Reshaping a nanobody against an Actinomycetes copper chaperone

The surface this nanobody covered on its target, a copper chaperone from Actinomycetes, consisted of one side of a helix, the edge of a neighbouring strand and the loop beyond it. None of the binders was made or assayed; all structures and outcomes were computed.

Target sequence: MQTTYIVSGMTCGNCAKHVTEELQEIDGVTGVQVDWESGRTLVESHDRIPFDAVIAAVAEAGGYTVVEA

Starting nanobody: QVQLQESGGGLVQAGGSLRLSCAASGSISKNYDAGWYRQAPGKQRELVAHSDSGGGTYYADSVKGRFTISRDNAKNTVYLQMNSLKPEDTAVYYCNASWEATPRTYASYWGQGTQVTVSS

In silico complex, binder last:
Amino acid sequence: MQTTYIVSGMTCGNCAKHVTEELQEIDGVTGVQVDWESGRTLVESHDRIPFDAVIAAVAEAGGYTVVEA
Amino acid sequence: QVQLQESGGGLVQAGGSLRLSCAASGSISKNYDAGWYRQAPGKQRELVAHSDSGGGTYYADSVKGRFTISRDNAKNTVYLQMNSLKPEDTAVYYCNASWEATPRTYASYWGQGTQVTVSS
Repeated sequence: MQTTYIVSGMTCGNCAKHVTEELQEIDGVTGVQVDWESGRTLVESHDRIPFDAVIAAVAEAGGYTVVEA
Repeated sequence: QVQLQESGGGLVQAGGSLRLSCAASGSISKNYDAGWYRQAPGKQRELVAHSDSGGGTYYADSVKGRFTISRDNAKNTVYLQMNSLKPEDTAVYYCNASWEATPRTYASYWGQGTQVTVSS
């Protein structure tokens, strides 16, 4: 399944890489695409990922914030 | 969009060899980083070997000298040659590939995994 989020606070490709790395570590995630200009973040997973886990991962990457799109 | 598929796992005796393959389908960059990870039951997934797009490689201490990562960019395929296998190498092996998909977009994907079982 695919879920789209909007991550705020990213300014460059390294930001997107860090967000991607943290999201990829969440159990059940199979793929991630992060557009650092728009904040659009696509997460592919077998099952729904708890939003609390997404919030925590995004915060760990660099103190970014996230909402469901 | 992009799918990674591992193959080449199986049952092998200690001291034997296996070659794992990870083939990408879909649109993937020429300049990608790829890695092999493994996860034994009840344990965290750990990095085994990594190949960056610039040609650098990394190996976990537990596999140095026994495992070799390589790639064939014309086929979008990454390989892990595993020699001198030990029972402690038993795990599900996953490949990961990551790349800059557009100037603004970073992408990363896991494969589904292939089981490697090493019997004593």

Residues are numbered sequentially along each chain, with no antibody scheme. At the start, the binder's CDR3 loop lay along the target much like an extra strand: binder R104, Y106, S108 and framework W110 paired backbone to backbone with target W36, V34, V32 and T30, respectively. Each mutant was built on, and compared with, the current lead, the best design up to that point.

Under Y58E+T105I, predicted binding to the target was worse. Binder T105 had only grazed the strand, whereas isoleucine rested on target D35, but binder Y106 lost its contact with target A16, and binder W110 its hydrogen bond to the target Q24 backbone. Position 58 had no stable partner in either form, and neither replacement could be blamed alone.

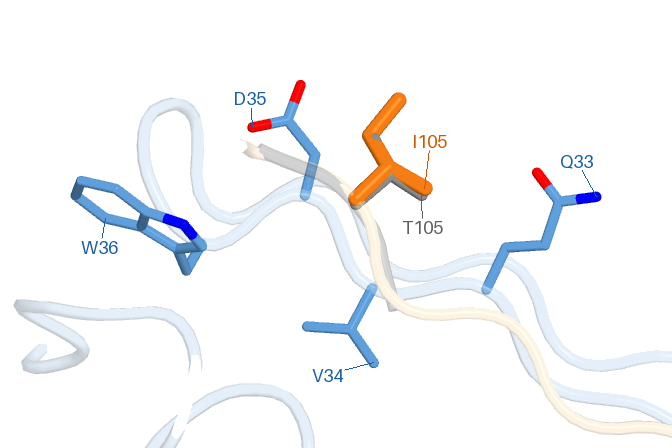
T105I beside target Q33, V34, D35 and W36, with the old side chain gray, the new one orange and target residues blue. Dashes in these pictures mark polar contacts in a single prediction; the text counts only contacts that most of the models share.

With E100M+R104K+Y106T in place, the modelled binder appeared to underperform the current lead. Lysine kept the salt bridge to target E37 but not the one to D35. Threonine hydrogen bonded to target T20, yet no longer reached K17 as the tyrosine had, while position 100 stayed off the interface. Shorter reach at either contact may have mattered.

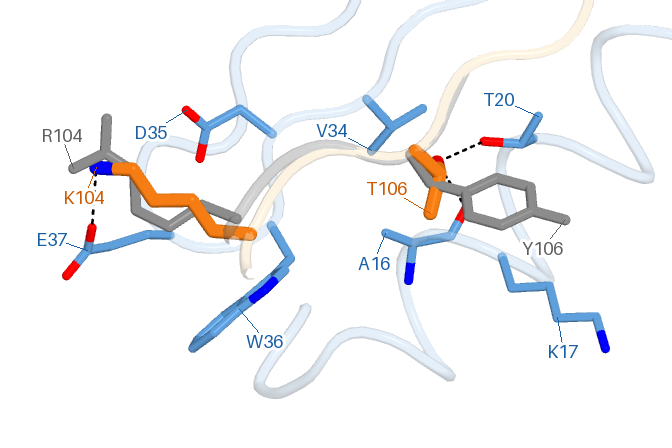
Y106T and R104K with target A16, K17, T20, D35 and E37.

In the S108E+Y109Q mutant, the computed interaction was greatly weakened. Serine had hydrogen bonded to target Q24, and tyrosine had lain on target G31 while bonding to Q33. The mutant could not be placed reliably, so its new contacts were unknown.

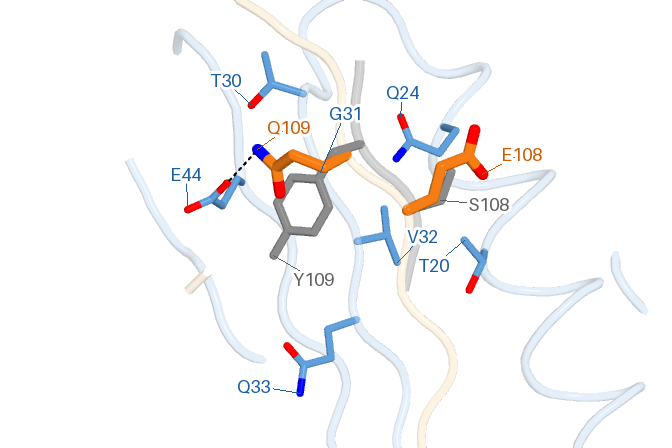
S108E and Y109Q near target Q24, G31, V32 and Q33.

Once Y106G was made, predicted recognition of the target deteriorated sharply. The tyrosine had covered target A16, K17 and T20 on the helix, and without it no dependable binding mode emerged. Glycine offers no side chain and loosens the backbone, both plausible costs.

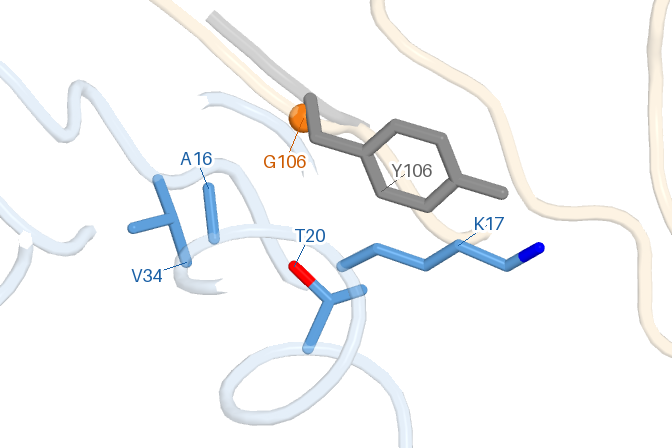
Y106G opposite target A16, K17, T20 and V34.

Carrying P103E+A107E, the nanobody was predicted to bind more strongly than the current lead. Alanine had hardly reached target Q33, whereas glutamate lay against it. Binder E103 made a backbone hydrogen bond to target W36, which proline had only brushed, and binder T105 settled onto target V34 and D35. The loop seemed to fit the strand more closely, and both replacements were carried forward.

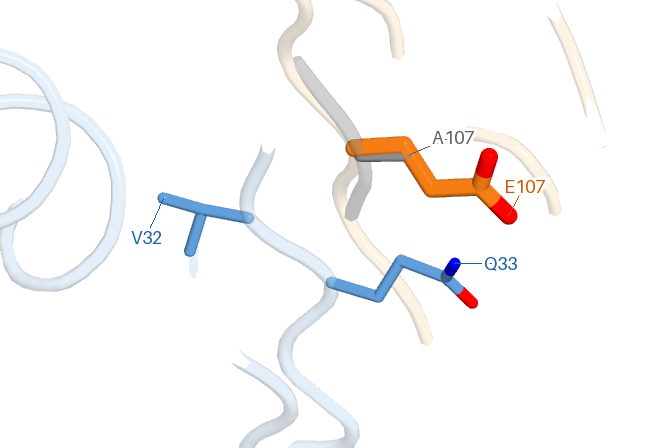
A107E beside target V32 and Q33.

Under R104M+Y106W+E107M, modelled binding was worse. The uncharged M104 gave up the salt bridges to target D35 and E37, and binder T105 lost its packing. Binder W106 and M107 touched the same residues as their predecessors, though keeping a contact does not guarantee an equally good fit.

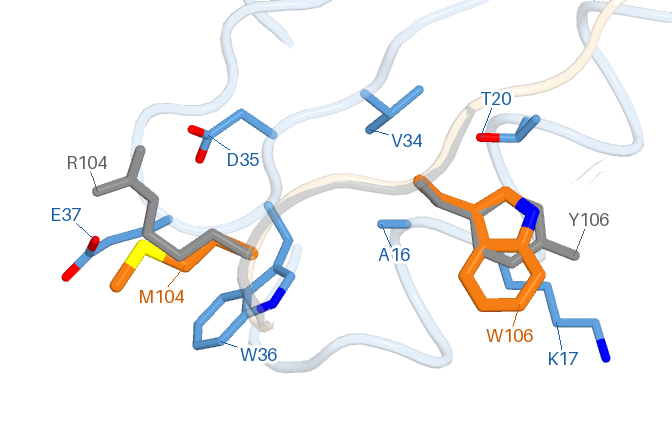
Y106W and R104M with target A16, K17, T20, D35 and E37.

With T105I alone in place, the binder was predicted to outbind the current lead. Packing moved from target V34 and D35 to Q33 and D35, and the hydrogen bond to target Q33 passed from binder Y109 to E107. Isoleucine keeps threonine's strand-friendly branching and adds nonpolar surface, which may have helped. It was retained; its earlier setback could have reflected Y58E or the different neighbours at 103 and 107.

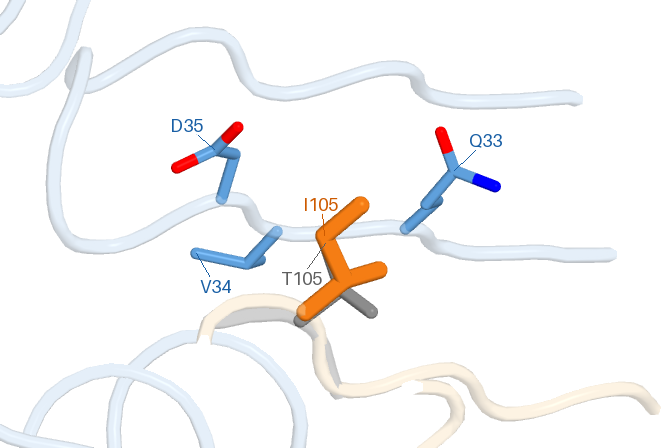
T105I against target Q33, V34 and D35.

In the I105L+Y106F+Y109D mutant, the predicted interaction was much weakened. Leucine added contact with target V34, and binder D33 formed a salt bridge with target K17. However, phenylalanine lost target T20, the new aspartate at 109 only skimmed target G31, and binder E107 lost its hydrogen bond. The losses apparently outweighed the gains.

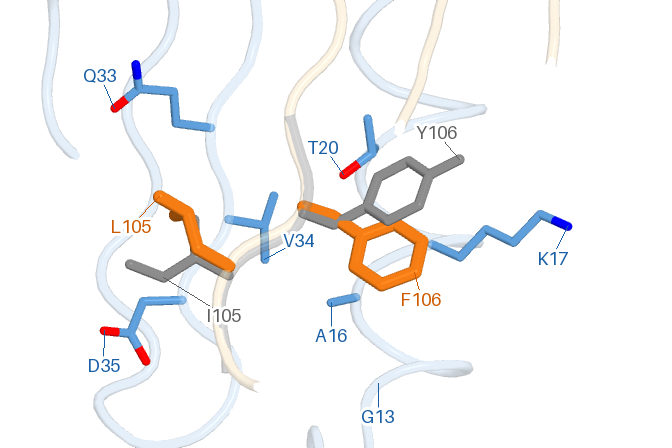
Y106F and I105L near target A16, K17, T20, Q33 and D35.

When I105W+S108H was introduced, computed recognition deteriorated severely. Isoleucine had rested on target Q33 and D35, and serine had bonded to target Q24, but the mutant had no trustworthy placement. Two larger rings may have crowded the paired strands.

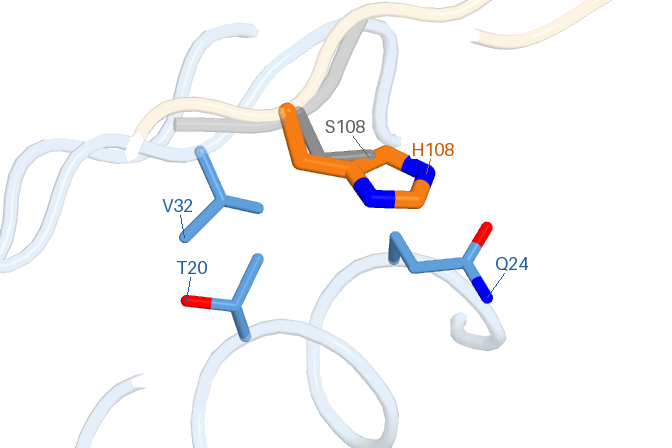
S108H beside target T20, Q24 and V32.

Carrying D33E+R104N+Y106F, the nanobody was expected to be a far weaker binder than the current lead. The replacements lengthened an acid near target K17, removed the charge that paired with target D35 and E37, and took the hydroxyl off the helix-facing ring. With no convincing complex, their effects could not be separated.

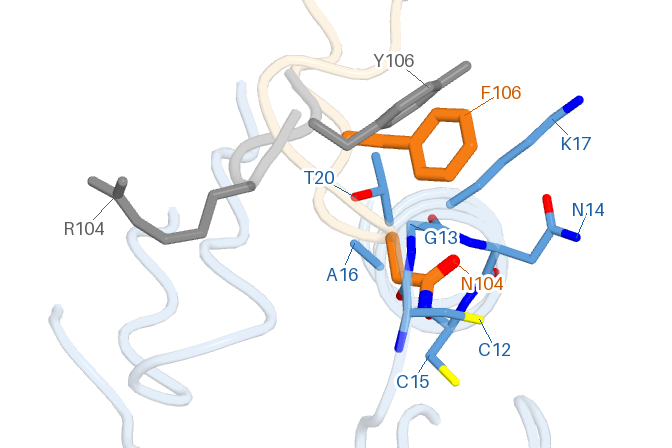
Y106F and R104N, with the mutant laid onto the earlier design's pose, near target C12 through K17 and T20.

Under G56R+R104T+Y109R, predicted binding was better. Binder R109 kept the contact with target G31 and added a salt bridge to E44, while binder N96 gained a hydrogen bond to target Q24. Threonine surrendered both of R104's salt bridges but kept the backbone pairing and lay against target W36 and E37. Binder I105 slipped off target Q33, and position 56 made no lasting contact. The new charge pair was a plausible contributor, though never isolated, and all three replacements joined the current lead.

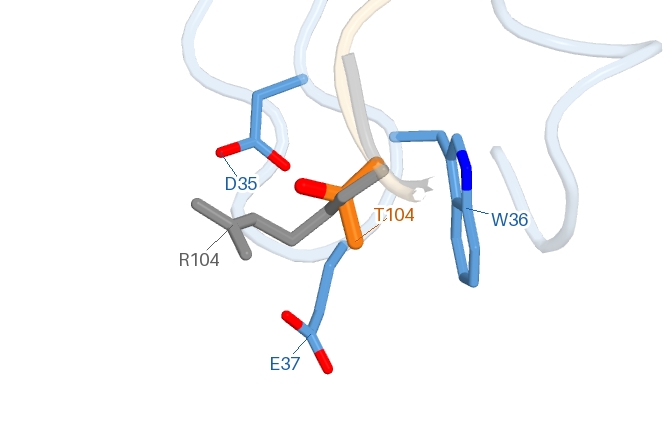
R104T beside target D35, W36 and E37.

With S108F in place, the modelled binder fell short of the current lead. The ring lay on target T20 and Q24, but the hydrogen bonds to Q24 from binder S108 and N96 disappeared, and binder R109 left target G31. This site seemed to prefer a small polar group to extra bulk.

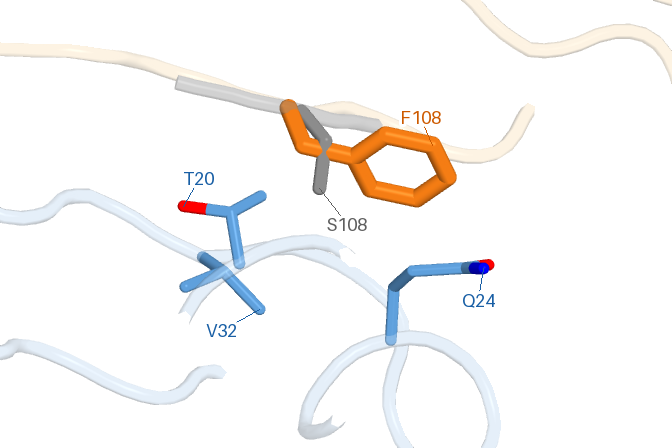
S108F with target T20, Q24 and V32.

In the D33N+T104R+Y106I mutant, the computed interaction was greatly weakened. Neutralizing binder D33 removed its salt bridge to target K17, while the restored arginine paired with target E37. Isoleucine touched the same helix residues as tyrosine, but binder N96 and R109 lost their contacts with target Q24 and G31, respectively. No single cause stood out.

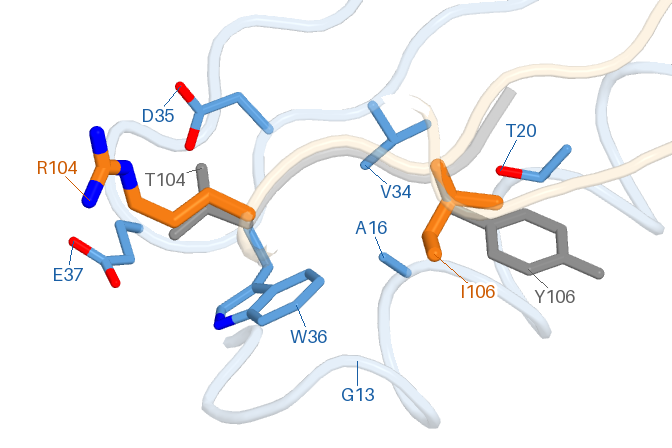
Y106I and T104R near target A16, T20, W36 and E37.

Once Y106T+S108R was made, predicted recognition deteriorated steeply. Arginine spread across target T20, E21 and Q24, forming a salt bridge with E21, and threonine kept the tyrosine's partners. Gone were serine's side-chain hydrogen bond, binder E103's bond to target W36 and binder R109's contact with target G31. An attractive new charge pair evidently did not ensure a better interface.

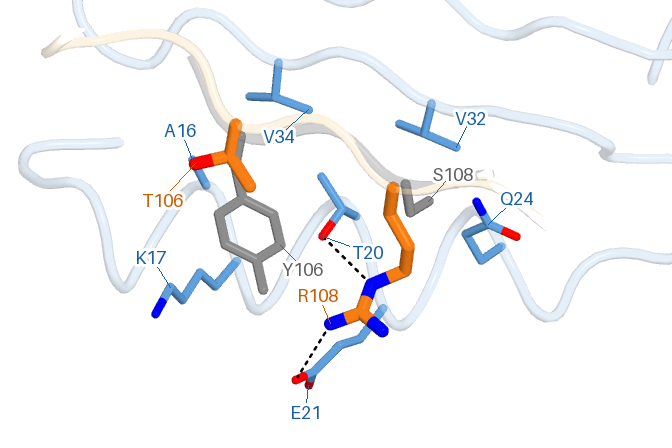
Y106T and S108R opposite target A16, K17, T20, E21 and Q24.

Carrying D33S+N96R+E107D, the nanobody was predicted to bind far more weakly than the current lead. Serine lost the salt bridge to target K17, arginine exchanged a hydrogen bond to target Q24 for packing there and a salt bridge to E25, and aspartate still engaged target Q33. These contacts did not explain so large a drop.

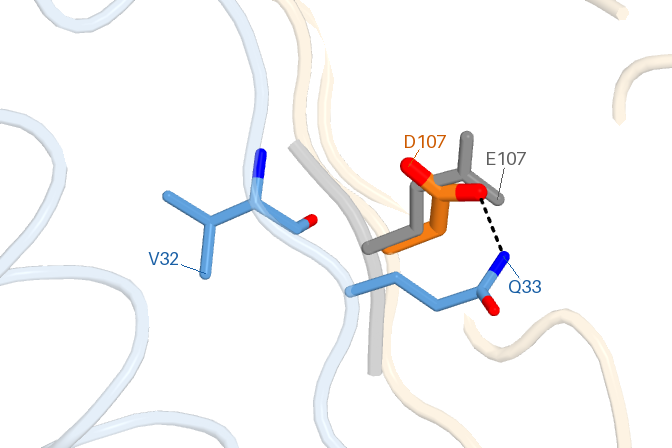
E107D next to target V32 and Q33.

Under I105P+E107S, modelled binding was far worse. Proline still touched target D35, but serine scarcely reached Q33, and binder E103 and T104 both lost their backbone bonds to target W36. Proline's constrained backbone may have distorted the pairing, although the shortened side chain at 107 could also have contributed.

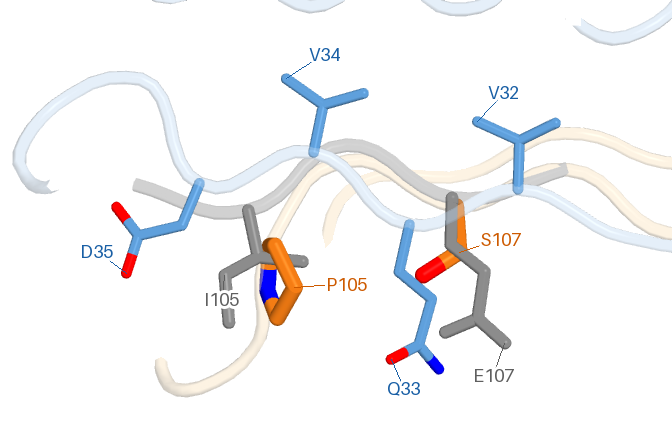
I105P and E107S along target V32, Q33, V34 and D35.

With N96L+T104H+S108W in place, the binder was predicted to trail the current lead by a wide margin. The two side chains that had hydrogen bonded to target Q24 became larger and more hydrophobic, and histidine replaced the threonine lying on target W36 and E37. No reliable arrangement was found to show what followed.

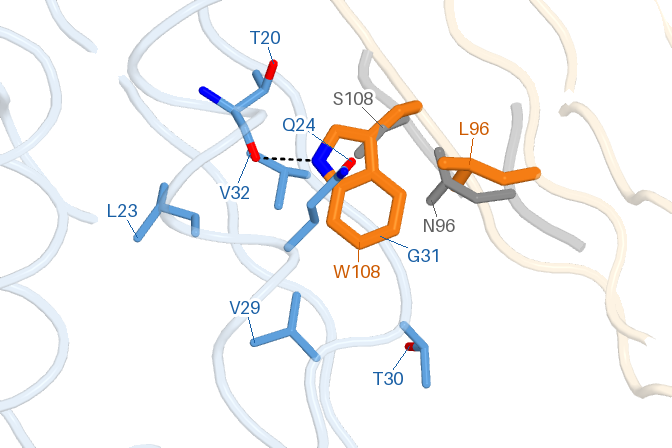
S108W and N96L near target T20, L23, Q24 and V32.

In the E107W mutant, the computed interaction was strongly weakened. Tryptophan still lay on target Q33 but lacked glutamate's hydrogen bond to it. Binder I105 regained contact with that glutamine, while binder R109 came off target G31. Lost polarity, added bulk or both may have been responsible.

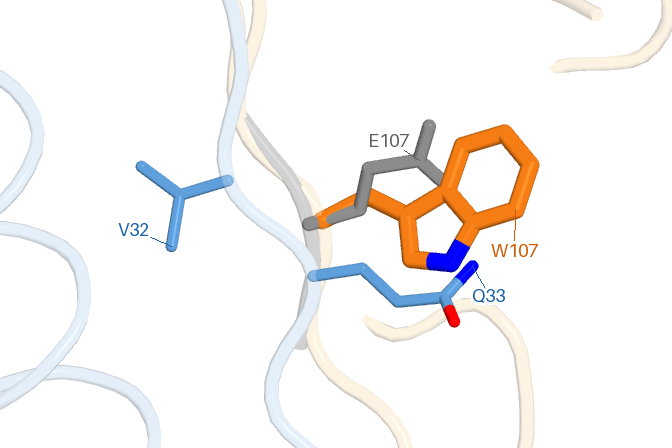
E107W beside target V32 and Q33.

When Y106F was made alone, predicted recognition deteriorated greatly. The binder shifted on the target, phenylalanine held none of tyrosine's contacts, and binder E107 stopped packing against target Q33. Only a hydroxyl had been removed, suggesting that it helped seat the ring, although no specific hydrogen bond accounted for this.

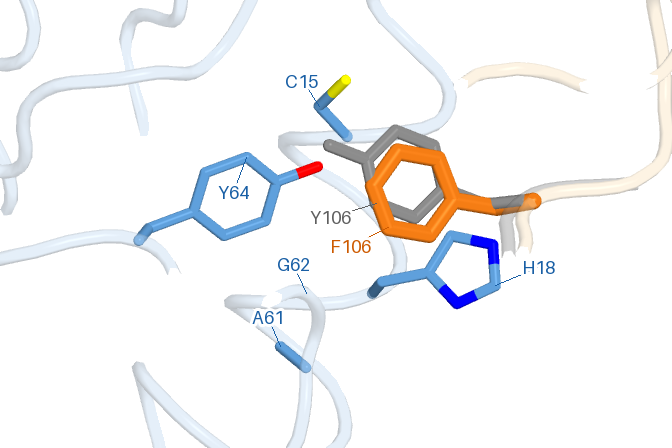
Y106F, with the old binder laid onto the new pose, near target C15, H18, A61, G62 and Y64.

The best design overall carried G56R+P103E+R104T+T105I+A107E+Y109R. It was predicted to bind far better than the starting nanobody, and its interface was modelled with confidence.

Final nanobody: QVQLQESGGGLVQAGGSLRLSCAASGSISKNYDAGWYRQAPGKQRELVAHSDSGGRTYYADSVKGRFTISRDNAKNTVYLQMNSLKPEDTAVYYCNASWEATETIYESRWGQGTQVTVSS

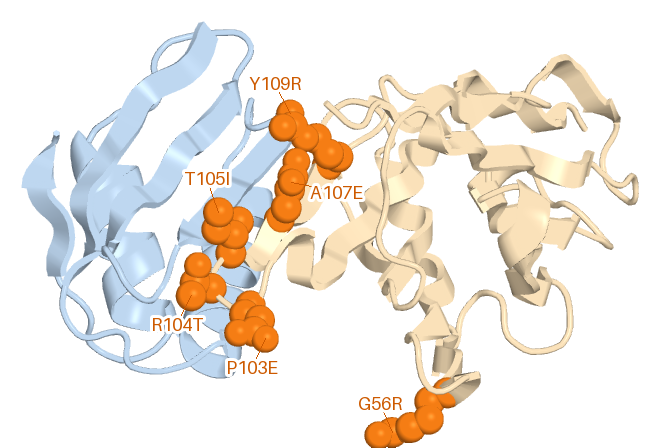
The whole final complex, with the target pale blue, the binder pale orange and side chains that differ from the start as orange spheres.

The predictions favored a binder that paired its backbone with the target's strand edge through positions 104, 106, 108 and 110. On the helix side, they favored tyrosine at binder 106, against target A16, K17 and T20, and a small polar serine at binder 108, bonded to target Q24. Every mutant that changed either fared worse, including the single replacements. Binder N96 also bonded to target Q24, and binder D33 paired with target K17, though neither was varied alone.

Along the strand, the predictions favored branched, nonpolar isoleucine at binder 105 over target D35, the only gain traced to one replacement. Glutamate at binder 107 facing target Q33, and arginine at binder 109 facing target E44, arrived in successful combinations, as did binder E103 and T104 beside target W36. A positive charge at 104 was dispensable, and contacts revealed no role for binder R56. The predictions argued against bulk at 108, tryptophan at 107 and even a conservative change at 106, and, less certainly, against proline within the paired stretch or an acid at 109.